# Mutating an antibody Fv against a Phd_YefM antitoxin

The target was the Phd_YefM antitoxin of a type II toxin-antitoxin system from Hydromonas duriensis. Every structure and binding outcome here was computed, not measured.

Target sequence: MLTLTSSEAQNTFGSVIDRSQREIVSVTRRGRVATLVMSPQVLEDYVDGILAMQAERNGMLTAEESEAVLNKFRHA

Starting Fv: VH: QVQLVQSGAEVKKPGASVKVSCKASGYTFTSSYMHWVRQAPGQGLEWMGYINPDTGFAEYNQKFKDRVTMTRDTSTSTVYMELSSLRSEDTAVYYCAREKGFTSIIDYWGQGTLVTVSS VL: DVVMTQSPLSLPVTLGQPASISCRSSQSLVDFLGTNYLHWFQQRPGQSPRRLIYKASNRASGVPDRFSGSGSGTDFTLKISRVEAEDVGVYYCSQSHQLPFTFGGGTKVEIK

This is the structural model for those sequences.
Amino acid sequence: MLTLTSSEAQNTFGSVIDRSQREIVSVTRRGRVATLVMSPQVLEDYVDGILAMQAERNGMLTAEESEAVLNKFRHA
Amino acid sequence: QVQLVQSGAEVKKPGASVKVSCKASGYTFTSSYMHWVRQAPGQGLEWMGYINPDTGFAEYNQKFKDRVTMTRDTSTSTVYMELSSLRSEDTAVYYCAREKGFTSIIDYWGQGTLVTVSS
Amino acid sequence: DVVMTQSPLSLPVTLGQPASISCRSSQSLVDFLGTNYLHWFQQRPGQSPRRLIYKASNRASGVPDRFSGSGSGTDFTLKISRVEAEDVGVYYCSQSHQLPFTFGGGTKVEIK
Repeated sequence: MLTLTSSEAQNTFGSVIDRSQREIVSVTRRGRVATLVMSPQVLEDYVDGILAMQAERNGMLTAEESEAVLNKFRHA
Repeated sequence: QVQLVQSGAEVKKPGASVKVSCKASGYTFTSSYMHWVRQAPGQGLEWMGYINPDTGFAEYNQKFKDRVTMTRDTSTSTVYMELSSLRSEDTAVYYCAREKGFTSIIDYWGQGTLVTVSS
Repeated sequence: DVVMTQSPLSLPVTLGQPASISCRSSQSLVDFLGTNYLHWFQQRPGQSPRRLIYKASNRASGVPDRFSGSGSGTDFTLKISRVEAEDVGVYYCSQSHQLPFTFGGGTKVEIK
């Protein structure tokens, strides 16, 4: 993801707002990430993605069952 | 299927301006940033900036910010880069390059537009 | 600005032999999720750049598996396992971790 120092973020705040409507922008202080900037929609998309990955891991299938499911789609 | 087709070569005198076009096809024009990158003869690549075709917002490399303007026309799926106060050092091939979505990853490049600045 | 340093500048290689290109950045290119925003482009003679590798190690679609990328943080490598005649050109590393985006100086691969 795009990463800016605090000074760069301040100097280019229009760019931070514009890009953060669609992705996370990372802001650093002293070389470490201090702040993430994102729109509510970007946050929702990431939360939805995490929940989907957890459902896939927790309730989906063993490795053998996963391979059987994948084989159904490989020939589609 | 993604294609970026640029306008033809230009010859300019120092102090003039040039406006290069890049027509996009094969994807949703407003869903991806468009970058401009130049390459002087025999040299490497230099990032000039990008435009969000959805909003028209542009961010420029500070080296060019006083001389470069990027615009777009959504009705023709075309972005433009205008470079003013041309110098001989501005002689280069100018590329438009698509960023896939808003991922910061450039994936497709235009064919390039040679701009020659000579007295 | 993040300075990208490639080596070697010129790389003559015998057909069928491996090639290795180094890229170093003046700052770390890893984000807080562990993703490296380091990419490789190939520019064949007279052509536009073409994406080869993105996020350090992912081959772009249509790129042969003889190309591989590795590395993390500030030290990255592009490898060609067996160089073919069509691999002649200039290879650039690039970073998109922060603005401005910057490129390495390029490595010219030639068949000797």

Numbering runs sequentially along each chain. Antibody residues are marked heavy or light; all others belong to the target.

The heavy chain began against a target helix. Heavy Tyr33, Asn52 and Thr55 hydrogen-bonded to Asp18, while heavy Glu99 and Asp54 formed salt bridges with Arg19 and Arg22, respectively. The light chain held the target's N-terminus, from Met1 to Thr3.

Each step was built on, and compared with, the best design so far, called the reference.

## Heavy Tyr33→Arg + light Asp31→Ile

With these mutations, the Fv was predicted to bind less readily. Heavy Tyr33 had hydrogen-bonded to Asp18 and the Arg19 backbone, and light Asp31 to the Met1 backbone. Either replacement could have hurt, but the variant gave no reliable structure to inspect.

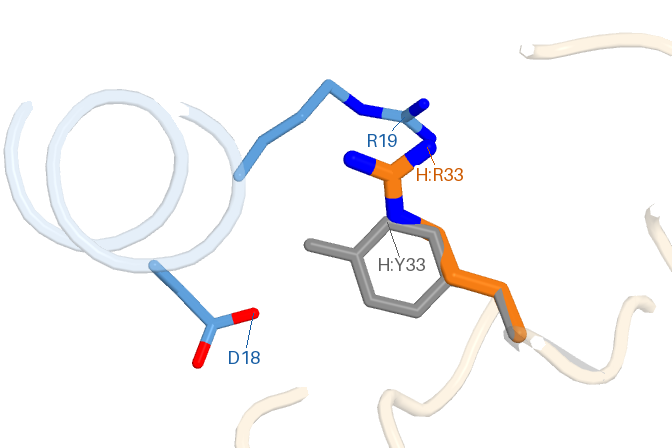
Heavy Tyr33→Arg overlaid on the reference pose, with the old side chain gray, the new one orange, and target Asp18 and Arg19 blue. Only one of the repeated predictions is pictured each time, with dashes for its possible hydrogen bonds; the text goes by what most predictions agree on, which may be fewer bonds.

## Heavy Asp54→Asn + heavy Glu99→Arg + light Phe32→Tyr

Predicted binding worsened with this trio. Both acids had paired with target arginines, and light Phe32 had rested against Met1, Val33 and Leu36. The new pose was uncertain, though an arginine facing Arg19 would plausibly be repelled.

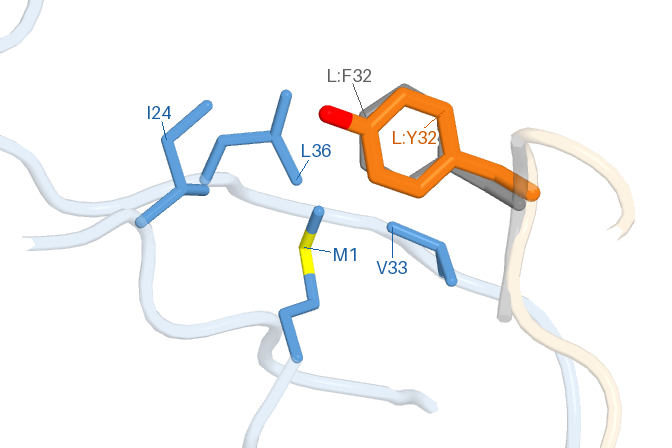
Light Phe32→Tyr overlaid on the reference pose, near Met1, Ile24, Val33 and Leu36.

## Heavy Tyr50→Glu

The modelled complex bearing this glutamate was likely no different in strength from the reference. A hydrogen bond to Ser15 gave way to a salt bridge with Arg19, while heavy Tyr33 lost its bond to the Arg19 backbone. Gains and losses may have cancelled, and the mutation was not kept.

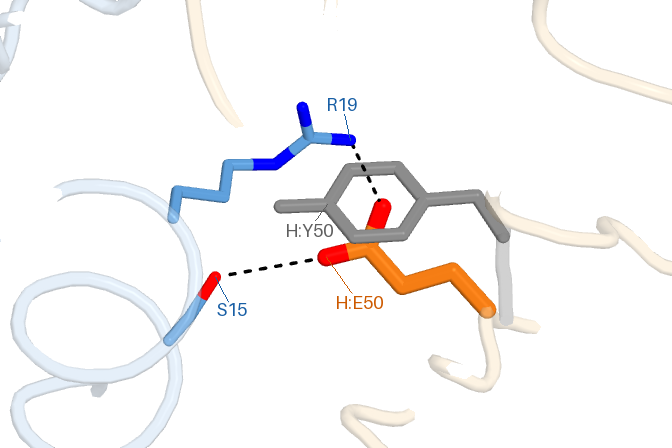
Heavy Tyr50→Glu with Ser15 and Arg19.

## Light Phe32→Leu + light Leu99→Ile

This variant's computed binding trailed the reference's. Light Phe32 had covered the hydrophobic patch around Met1, and light Leu99 had touched Leu2. Both replacements were also hydrophobic, so shape may have mattered, although no dependable pose emerged.

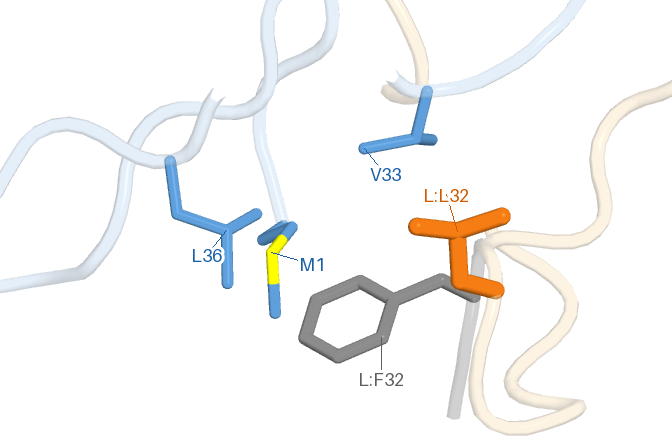
Light Phe32→Leu overlaid on the reference pose, near Met1, Val33 and Leu36.

## Heavy Asn52→Gln + heavy Glu59→Arg

For this pair, association was predicted to be less favorable. Heavy Asn52 had hydrogen-bonded to Asp18, and heavy Glu59 had lain against Thr12 and Ser15. Longer side chains may have fitted poorly, but their placement was unresolved.

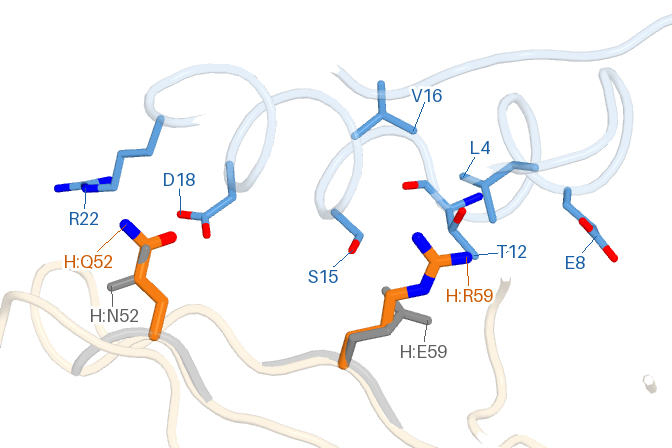
Heavy Asn52→Gln + heavy Glu59→Arg overlaid on the reference pose, near Thr12, Ser15 and Asp18.

## Heavy Glu99→Ala

With alanine here, the Fv was expected to bind less readily. Although its pose was unclear, this lone mutation removed the acid that had paired with Arg19, suggesting that the salt bridge mattered.

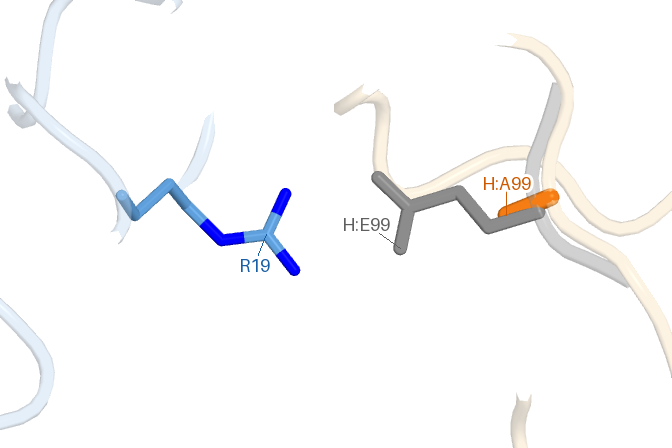
Heavy Glu99→Ala overlaid on the reference pose, beside Arg19.

## Light Tyr37→Asp

Predicted binding improved with this mutation, and it entered the reference. Like tyrosine, aspartate touched Met1 and hydrogen-bonded to its backbone, while light Phe32 gained contact with Ile24. A small acid may suit the positively charged amino end of the target chain.

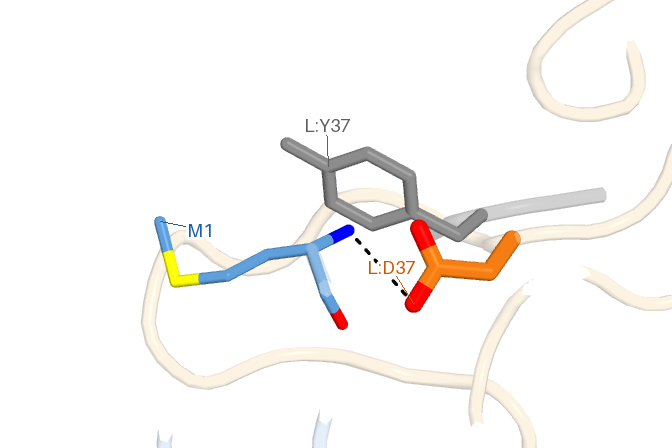
Light Tyr37→Asp beside Met1.

## Heavy Asp54→Trp + light Leu33→Ile

The modelled complex with these mutations was likely looser than the reference. Light Ile33 still touched Met1, but heavy Trp54 found no lasting contact to replace the salt bridge with Arg22. That loss is a possible cause, though neither mutation was tested alone.

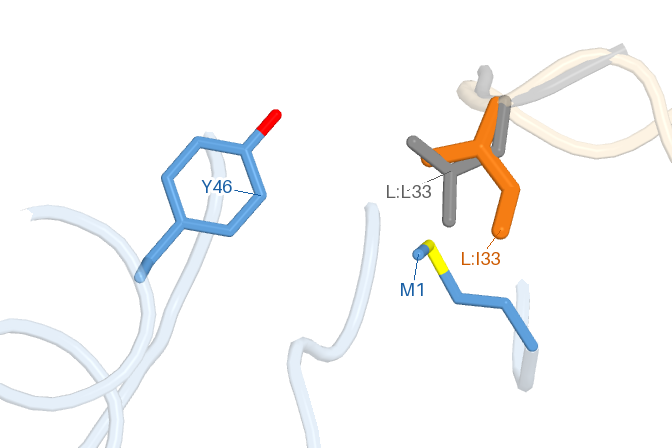
Light Leu33→Ile with Met1 and Tyr46.

## Heavy Tyr33→Phe + heavy Tyr50→Trp + light Leu99→Ile

This variant fell far behind the reference in computed binding. The tyrosines had hydrogen-bonded to Ser15, Asp18 and the Arg19 backbone, and light Leu99 had contacted Leu2 and Thr12. Losing both hydroxyls may have been costly, but no trustworthy pose showed what happened.

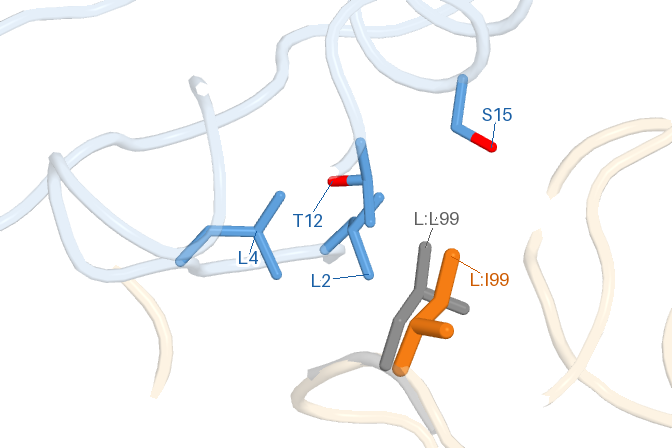
Light Leu99→Ile overlaid on the reference pose, near Leu2, Leu4, Thr12 and Ser15.

## Heavy Ser32→Thr + heavy Lys100→Gly + heavy Ser104→Thr

Predicted association was favored over the reference, and all three mutations were kept. Heavy Ser104 had hydrogen-bonded to Arg19; threonine bonded to Glu23 instead. Heavy Thr32 only grazed Arg22, and heavy Gly100, like the lysine, made no stable contact.

Arg22 left heavy Phe102 and met heavy Tyr33 and the heavy Ser31 backbone, while heavy Tyr50 lost its bond to Ser15. Glycine's flexibility may have helped this rearrangement, but its share is unknown.

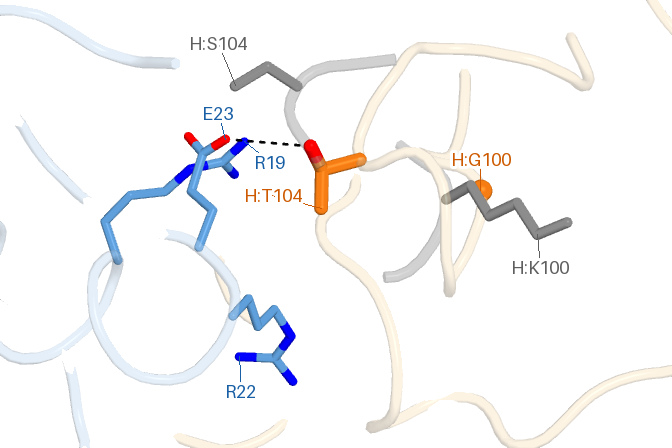
Heavy Lys100→Gly + heavy Ser104→Thr near Arg19, Arg22 and Glu23, with the old binder overlaid on the new pose.

## Heavy Asn52→Phe + light Phe101→Val

With this pair, the Fv was predicted to bind far less readily. Phenylalanine could not reproduce heavy Asn52's hydrogen bond to Asp18, and valine offered less surface where light Phe101 had met Leu2. The variant could not be placed with confidence, so both explanations are tentative.

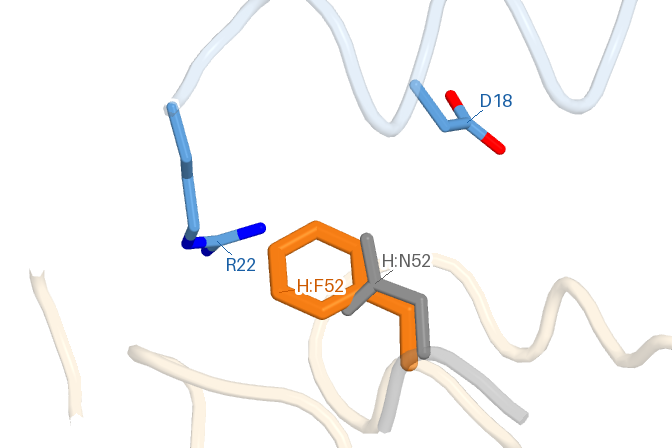
Heavy Asn52→Phe with Asp18 and Arg22.

## Heavy Ser31→Asp

Computed binding held with this aspartate, and the reference stayed unchanged. Both residues hydrogen-bonded to Arg22 through their backbone, which may explain why the side chain made little difference.

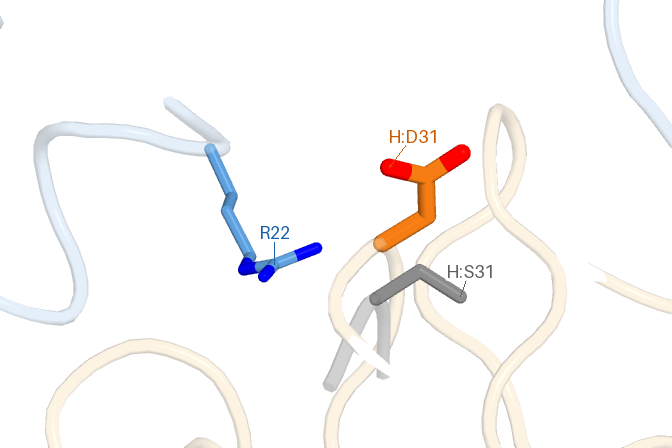
Heavy Ser31→Asp beside Arg22.

## Heavy Ala58→Thr + light Gln98→Tyr

The modelled complex with this pair was likely tighter, making it the new reference. Light Gln98 had only brushed Leu2 and Thr3, whereas tyrosine settled against Thr3. Heavy Thr58 just reached Ser15. Nearby, light His97 gained a hydrogen bond to Thr3 and light Leu99 met Leu4, suggesting a snugger fit around the N-terminus.

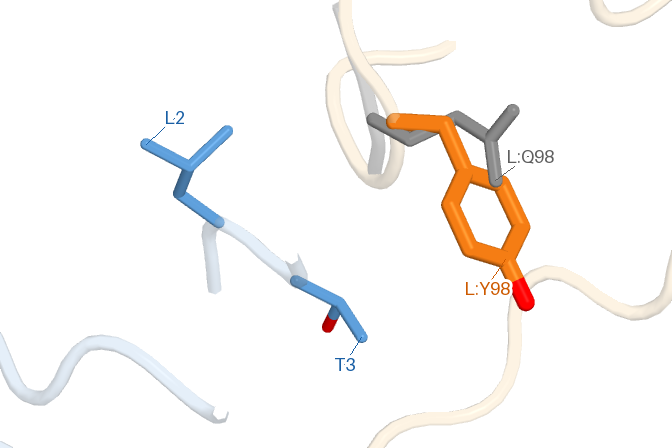
Light Gln98→Tyr with Leu2 and Thr3.

## Heavy Tyr33→Asp + heavy Asn52→Asp

Predicted binding by this variant trailed the reference's. Both aspartates formed salt bridges with Arg22, and heavy Asp33 also with Arg19. However, both put negative charge beside Asp18, where the original residues had supplied hydrogen bonds. Repulsion and lost bonds probably outweighed the new attractions.

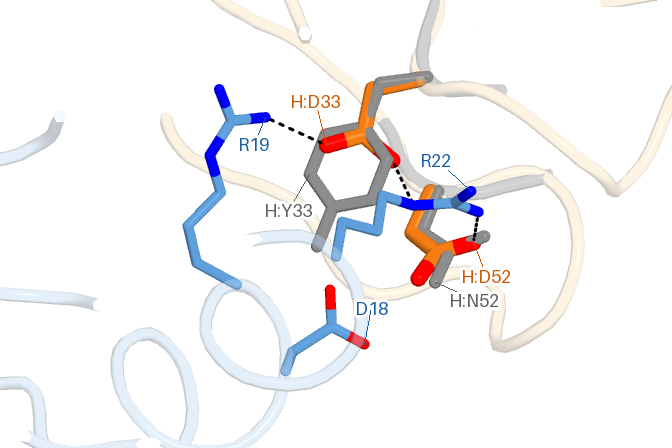
Heavy Tyr33→Asp + heavy Asn52→Asp near Asp18, Arg19 and Arg22, with the old binder overlaid on the new pose.

## Heavy Glu59→Thr + heavy Thr103→Ser

For this pair, computed association was favored over the reference, and both were kept. Heavy Glu59 had touched Thr12 and hydrogen-bonded to Ser15; threonine merely skimmed Ser15. Heavy Thr103 had lacked a consistent contact, but serine's backbone bonded to Arg22, and heavy Thr104 gained packing against Arg19 and Glu23. Better seating of that loop may explain the gain.

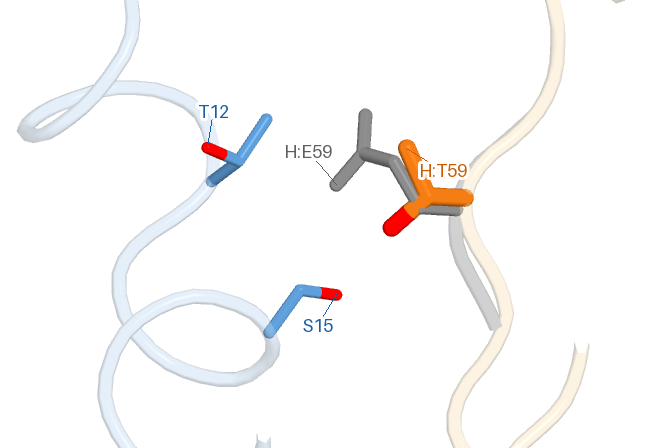
Heavy Glu59→Thr with Thr12 and Ser15.

## The final design and what the target wants

That step produced the best design, predicted to bind far better than the start, with moderate confidence in its modelled interface. It carried heavy Ser32→Thr + Ala58→Thr + Glu59→Thr + Lys100→Gly + Thr103→Ser + Ser104→Thr, and light Tyr37→Asp + Gln98→Tyr.

Final Fv: VH: QVQLVQSGAEVKKPGASVKVSCKASGYTFTSTYMHWVRQAPGQGLEWMGYINPDTGFTTYNQKFKDRVTMTRDTSTSTVYMELSSLRSEDTAVYYCAREGGFSTIIDYWGQGTLVTVSS VL: DVVMTQSPLSLPVTLGQPASISCRSSQSLVDFLGTNDLHWFQQRPGQSPRRLIYKASNRASGVPDRFSGSGSGTDFTLKISRVEAEDVGVYYCSQSHYLPFTFGGGTKVEIK

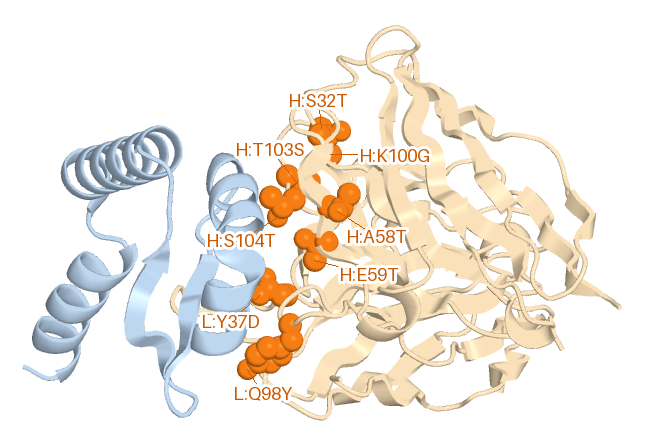
The final complex, with the target pale blue, the binder pale orange and the mutated side chains as orange spheres.

Along the target helix, the predictions favor neutral hydrogen-bond donors around Asp18 (heavy Tyr33, Asn52 and Thr55) and an acid at heavy 99 for Arg19 and Arg22. They also favor small residues nearby: heavy Gly100 and Ser103 offered their backbones to Arg22, while heavy Thr104 bonded to Glu23.

At the N-terminus, they favor aspartate at light 37, the only improvement isolated on its own. Around it, light Phe32, Leu33, Tyr98, Leu99 and Phe101 supplied hydrophobic or aromatic packing, and light His97 paired backbones with Thr3.

The predictions argue against removing heavy Glu99 or putting acids beside Asp18. Combined mutations also suggest caution in enlarging heavy Asn52, replacing heavy Tyr33 or Asp54, or reshaping light Phe32, Leu99 or Phe101.